# A helical minibinder against an alphaproteobacterial peptidase domain

The surface covered by the binder comprised a helix near the target's N terminus and the neighbouring strands and loops, with a mix of hydrophobic and acidic side chains. The target was a peptidase S24/S26A/S26B/S26C domain-containing protein from Alphaproteobacteria, possibly just one domain of it.

Target sequence: MNGQPNIAQEILEGRPFFLTVADGDVTPQLNAGDRAQTEPLDGYEGAALYALHIDGELAIRRVTRQAGGIMLVSHDSDGAPIQKMAWAEFEDAVVGRVVAVVRELYFGGLN

Starting binder, 83 residues: MSLLERYRRAASRRIGEQVARLIREFEGSPESVRRLRIFRKGVKYFLSQGAMEGVDEEALADAVRRADAVLERIRREAEEAAR

Backbone model:
């Protein structure tokens, strides 16, 4: 049993939830395996890391709103192209904003 | 019906109950628009985890329809107030 049903329930109730950062979601601020504390929201609240619902998956992306109805969306691996998304598409996809990072530290044999 | 199907049906029912609760809370508070929008996104995500056997899709579709009606009403009221 995994924790995915819990994420849906947290979103439904408007409570914070944690996403485990995937290899493809790595950014300067996030490493794969980090726990991204995410707060549910209904739209754009400034340039930040967002959790987007894309094709049944939650992905972490850097999003900046640009004039002309365009959102700049970056896949945060090095060298990834910046993608464009309409404001309405972003507002439909966004389920949360990353507000903190929790990272486990290893001290040898403490697993 | 399998155990997984029973779980999914119970989850669908809980979502419907949450919609009713949110609509009651919202009708006196425009501040609840944000909560209703977030709730709608949660239903969409839940459904996307697989249109699985046992899910009461009719109850979930009804929940989304009711949320959309409330959100549309608020949009229209905001347009009228801006005049």

All structures and effects described here are model predictions, and none was tested in an experiment. In each round, a script mutated the reference, meaning the best binder so far.

## The second helix and its target contacts

Round 1 changed binder Val43 to His and Ser48 to Leu. The valine had rested on target Leu12, and the serine had hydrogen-bonded to target His53. The variant was predicted to bind much worse and had no reliable placement. Putting a polar ring at a hydrophobic contact and removing a hydrogen-bonding hydroxyl could both have hurt.

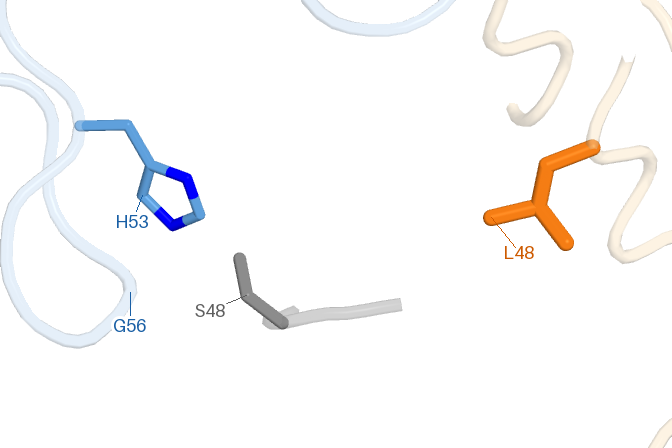
Ser48 to Leu, overlaid on the earlier pose near target His53 and Gly56, with the old side chain gray, the new one orange and target residues blue. The close-ups each come from a single predicted structure, whose polar contacts are dashed; the text follows the consensus of the predictions, so the two can differ.

In round 2, binder Lys44 to Met came with Tyr45 to Trp. The lysine had formed a salt bridge with target Asp92, while the tyrosine had hydrogen-bonded to target Gln4 and lain against Ile7, Ala8, His53 and Leu58. The predicted effect was strongly negative, leaving the binding mode uncertain. Methionine cannot form that bridge, and tryptophan may have been too bulky.

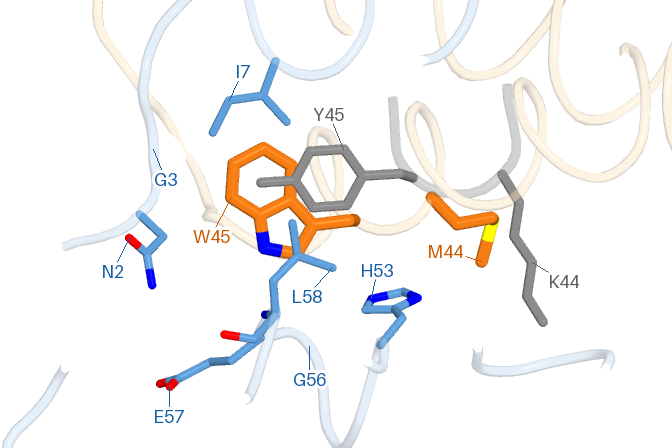
Tyr45 to Trp and Lys44 to Met, with target residues including Ile7, His53 and Leu58.

## Where the first helix meets the target

Round 3 paired binder Gln18 to Asp with Gly50 to Asn. The glutamine had grazed target Gln9, Leu12 and Glu13, and the loop glycine had no lasting contact. This variant was predicted to bind better and became the reference. Asp18 sat near the like-charged target Glu13, and Asn50 stayed clear. Binder Arg35 gained contact with Glu13, but Val43 left target Leu12 and Lys41 lost its hydrogen bond to the target Asp42 backbone. These contacts did not explain the gain.

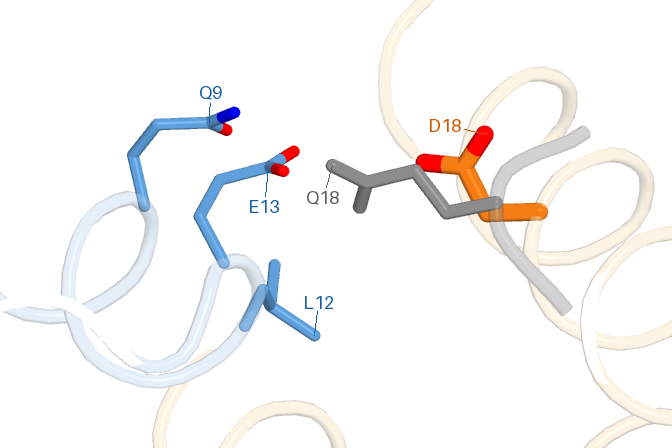
Gln18 to Asp beside target Gln9, Leu12 and Glu13.

Round 4 brought binder Ile15 to Phe, Gly28 to Arg and Phe39 to Met. Ile15 and Phe39 had both touched target Leu12, whereas Gly28 had no stable partner. The predicted effect was roughly neutral, so the reference stayed. Phe15 spread over target Ala8, Gln9 and Leu12, and Met39 still met Leu12. Binder Asp18, Val19 and Arg21 picked up target Gln9, Leu12 and Glu13 respectively, while Tyr45 left Ile11. More contact alone was evidently not enough.

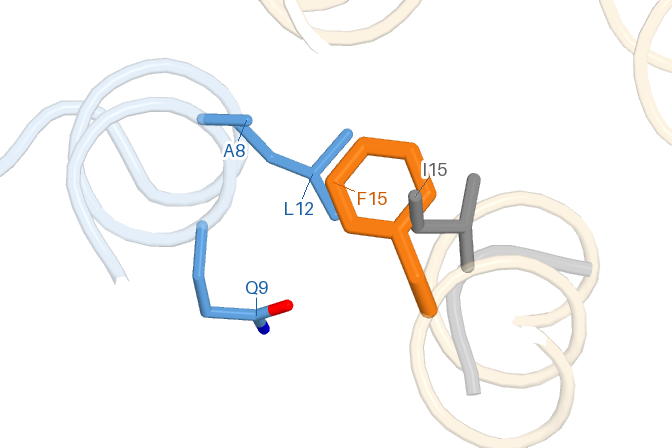
Ile15 to Phe at target Ala8, Gln9 and Leu12, with the old binder overlaid on the new pose.

## The middle of the second helix

Round 5 combined binder Phe39 to Tyr, Lys41 to Arg and Phe46 to Tyr. The phenylalanines had touched target Leu12 and Ala8 respectively. Lys41 had lain along target Asp42, Val94 and Val95, hydrogen-bonding to the backbone of Glu91 and Val94. Predicted binding was much worse, with no dependable pose. Arginine keeps the charge, but its broad tip may not fit a backbone site suited to lysine.

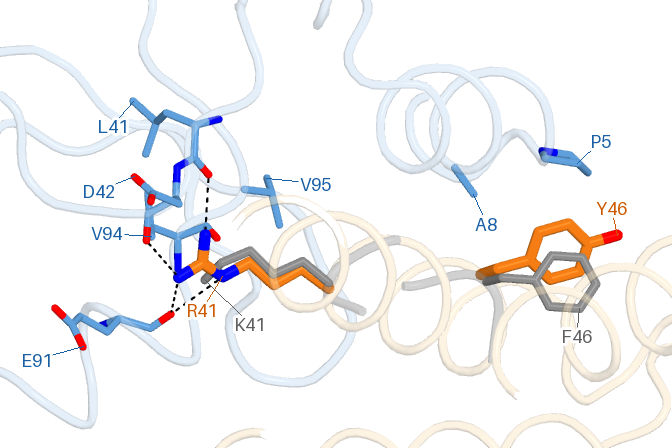
Lys41 to Arg and Phe46 to Tyr, with target residues including Ala8, Asp42, Glu91 and Val94.

Binder Arg37 to Pro and Gly42 to Tyr followed in round 6. The arginine had formed a salt bridge with target Asp42, and the glycine had brushed target Ile11 and Leu12. The predicted effect was sharply negative, and the model could not place the binder with confidence. Proline removes the charge and tends to break helices, while tyrosine probably lacked room.

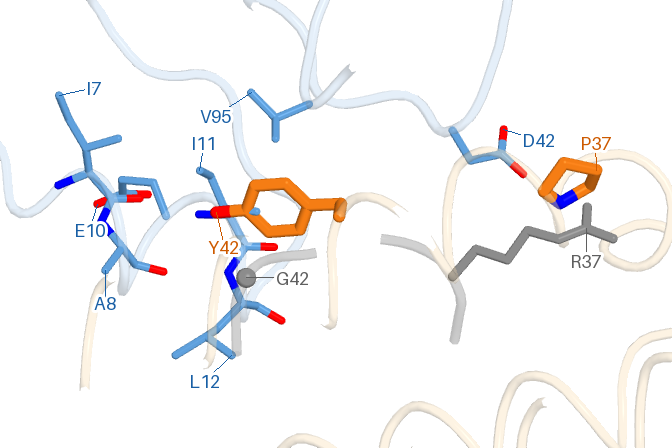
Gly42 to Tyr and Arg37 to Pro, overlaid on the earlier pose near target Ile11, Leu12 and Asp42.

Round 7 changed binder Asp18 to Ala, Phe39 to Tyr and Lys41 to Phe. Asp18 had been near target Glu13, Phe39 on Leu12, and Lys41 at its backbone site. The variant was predicted to bind far worse and lacked a trustworthy pose. Phenylalanine cannot supply lysine's hydrogen bonds, although Tyr39, shared with round 5, was also a suspect.

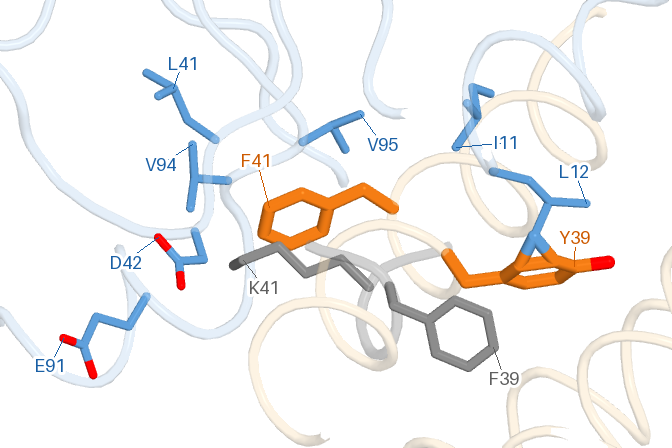
Lys41 to Phe and Phe39 to Tyr, with target residues including Leu12, Glu91 and Val94.

## Around target Leu12

Round 8 revisited binder Ile15 to Phe and Phe39 to Met, both at target Leu12, adding Val33 to Ala and Glu53 to Pro at positions with no regular target contact. The predicted effect was positive, and all four mutations entered the reference. The gained contacts matched round 4, including the Asp18 hydrogen bond to target Gln9 and the Arg21 salt bridge with Glu13. Binder Arg35 left target Leu12 and Glu13, and Tyr45 left Ile11. The different outcome therefore pointed to Ala33, Pro53 or the absence of Arg28, perhaps acting through the binder's own fold.

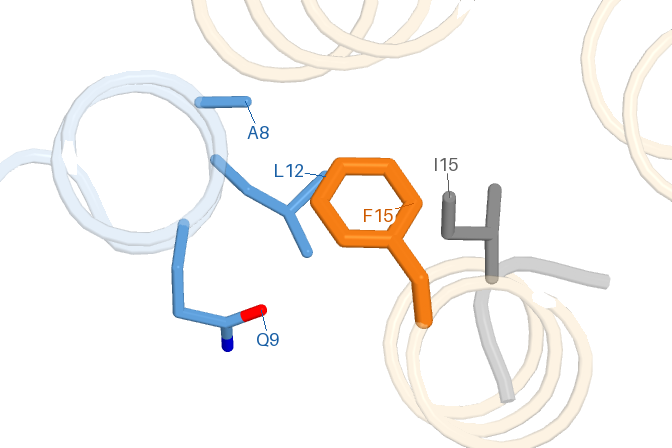
Ile15 to Phe against target Ala8, Gln9 and Leu12.

In round 9, the mutations were binder Phe15 to Leu and Gly42 to Lys. The ring had covered target Ala8, Gln9 and Leu12, and the glycine had skimmed Ala8, Ile11 and Leu12. The pair was predicted to bind much worse, with no clear binding mode. As in round 6, a large residue at binder position 42 may have pushed the helices apart.

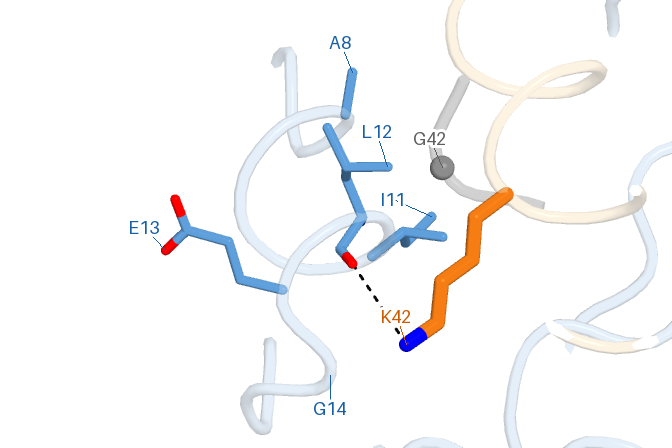
Gly42 to Lys near target Ala8, Ile11 and Leu12.

Round 10 made binder Met39 to Phe, reversing an earlier mutation at target Leu12, and Glu57 to Arg, away from the interface. The predicted effect was large and negative. Phe39 still touched Leu12, but binder Phe15 and Asp18 both lost target Gln9. Flexible methionine may have fitted better alongside Phe15, though the charge reversal could equally have been responsible.

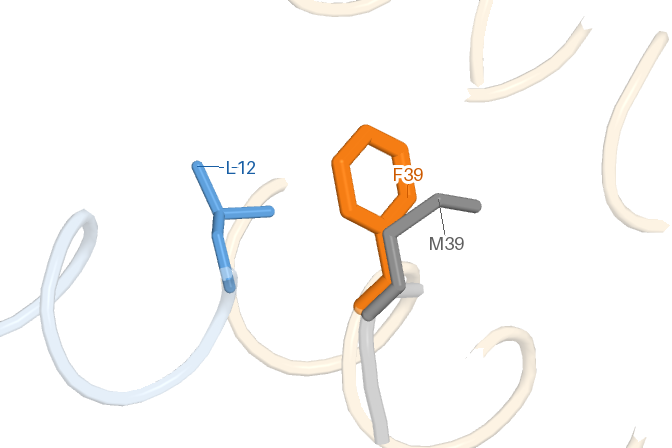
Met39 to Phe next to target Leu12.

## Along the second helix

Round 11 introduced binder Phe15 to Tyr, Ile38 to Tyr, Lys41 to Ile and Lys44 to Arg. Phe15 had lain on the target helix, and Ile38 against target Ile11, Pro40, Leu41 and Asp42. Lys41 had occupied its backbone site, and Lys44 had touched target His53 and bridged to Asp92. Predicted binding was far worse, and the placement was unreliable. Crowding by Tyr38 and the loss of the Lys41 amine were plausible causes.

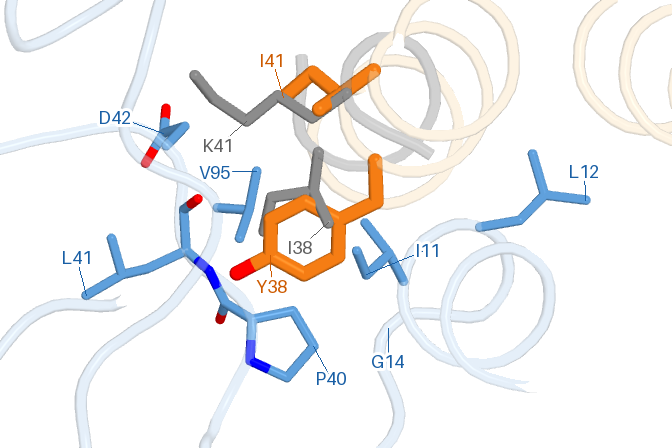
Ile38 to Tyr and Lys41 to Ile, overlaid on the earlier pose near target Ile11, Pro40, Asp42 and Val95.

Round 12 tested binder Arg37 to His, at the salt bridge with target Asp42, and Phe46 to Gln, on target Ala8. The variant was predicted to bind much worse. Both new residues still touched those partners, and binder Arg35 regained a hydrogen bond to the target Leu12 backbone, but the bridge was gone. Mostly neutral histidine and polar glutamine probably matched these sites poorly.

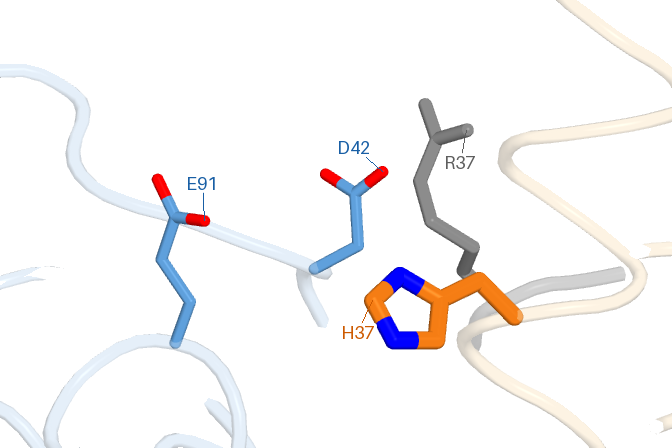
Arg37 to His near target Asp42 and Glu91.

Round 13 combined binder Ser32 to Ala, Phe46 to Tyr and Glu80 to Arg. Only Phe46 had a steady partner, target Ala8. This design was predicted to bind better and became the reference. Tyr46 stayed on Ala8, binder Leu22 gained target Glu13, and binder Arg34 lost its salt bridges with target Asp42 and Glu45. Alanine may have stabilized the helix, but no mutation could be credited alone. The result suggested that Tyr46 had not been the main problem in round 5.

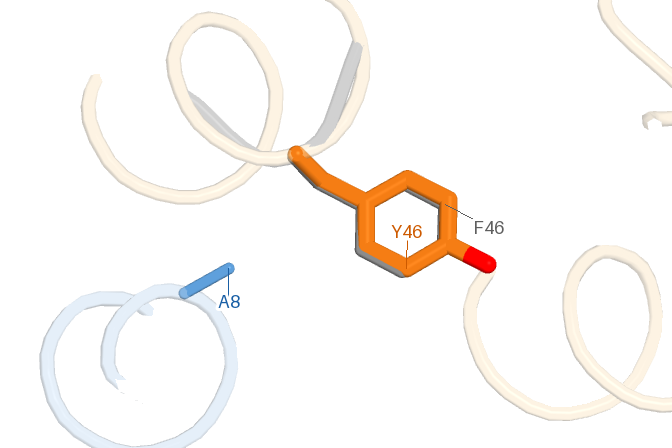
Phe46 to Tyr at target Ala8.

## The edges of the interface

Round 14 changed binder Leu22 to Tyr and Lys44 to Gln. The leucine had touched target Leu12 and Glu13, and the lysine target His53 and Asp92. The predicted effect was strongly negative. Tyr22 made no lasting contact, while Gln44 only grazed His53 and formed no salt bridge. Lost packing and lost charge pairing probably both mattered.

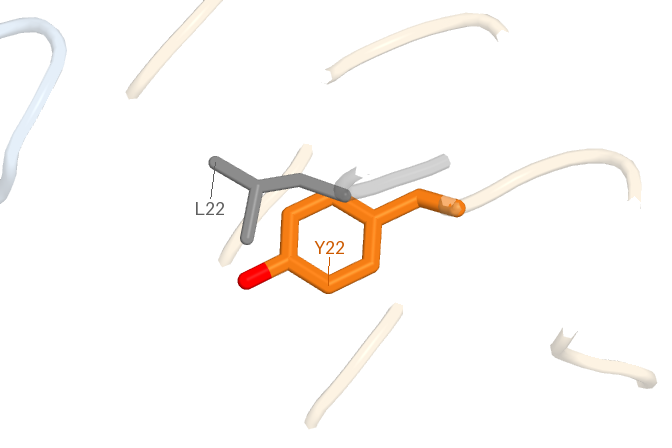
Leu22 to Tyr, with the old binder overlaid on the new pose and no target residue close enough to draw.

Binder Glu27 to Arg and Gly28 to Arg, in round 15, replaced residues with no consistent target contact. The variant was predicted to bind far worse. Neither arginine engaged the target, binder Leu22 left target Glu13, and binder Arg34 recovered its bridge to target Asp42. The contacts hardly explained so large a drop, though losing the loop glycine may have strained the turn.

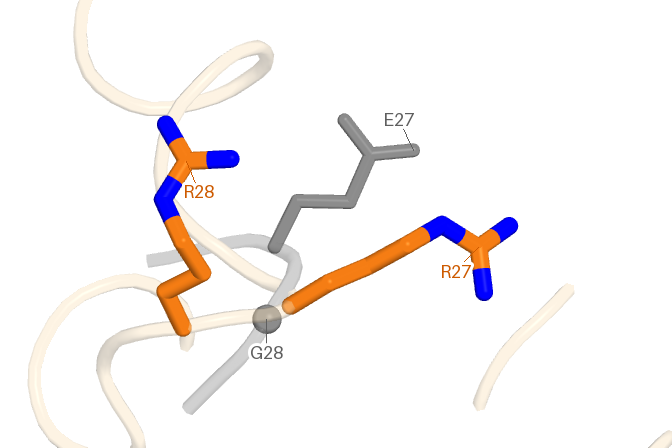
Glu27 to Arg and Gly28 to Arg, with the old binder overlaid on the new pose and no target residue within drawing range.

Round 16 paired binder Asp18 to Phe with Arg34 to Lys. The aspartate had hydrogen-bonded to target Gln9 near Glu13, and the arginine had only lightly touched target Pro40 and Asp42. The predicted effect was heavily negative. Lys34 met Asp42 and bridged to target Glu45, but Phe18 found no partner. Binder Phe15 lost target Ala8 and Gln9, and Arg21 lost Glu13, suggesting that the first helix had loosened.

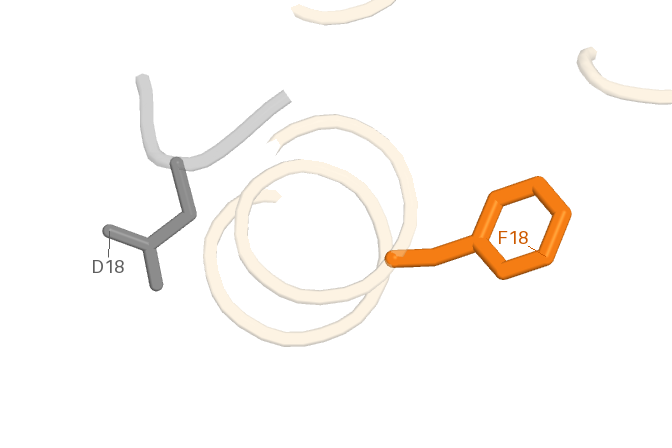
Asp18 to Phe, with the old binder overlaid on the new pose and no target residue near enough to show.

## What the target wants

The best design came from round 13 and carried the mutations of rounds 3, 8 and 13. It had a confidently modelled interface and was predicted to bind far better than the start.

Final binder: MSLLERYRRAASRRFGEDVARLIREFEGSPEAARRLRIMRKGVKYYLSQNAMPGVDEEALADAVRRADAVLERIRREAERAAR

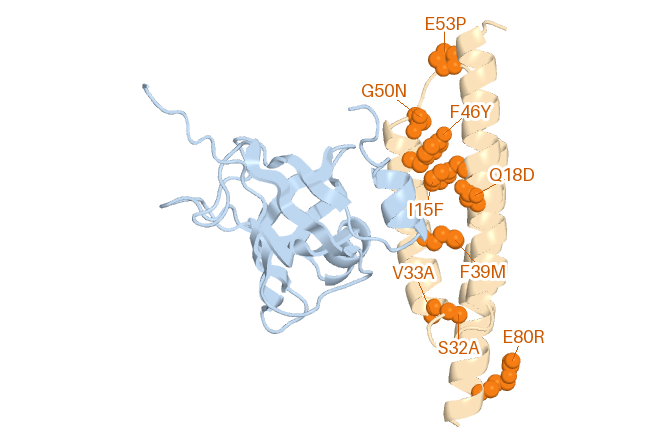
The final complex, with the target pale blue, the binder pale orange and side chains that differ from the start as orange spheres.

Because mutations always came in groups, the preferences at single positions remained inferences. The predictions favored hydrophobic cover for target Leu12 from binder Phe15, Val19, Leu22 and Met39, with Ile38 beside target Ile11. They also favored aromatic side chains at binder positions 45 and 46 over target Ala8, with Tyr45 reaching Ile7, His53 and Leu58.

Around that core, the favored design paired binder Arg21, Arg37 and Lys44 with target Glu13, Asp42 and Asp92 respectively, and kept Lys41 for the target backbone at Glu91 and Val94. Binder Asp18, Ser48 and Gln49 supplied hydrogen bonds to target Gln9, His53 and the Gly56 backbone.

The predictions argued against replacing binder Lys41, removing the charge at 37 or 44, enlarging Gly42, Ile38 or Tyr45, and putting proline within the second helix. They also favored caution away from the interface, where mutations accompanied both gains and large losses.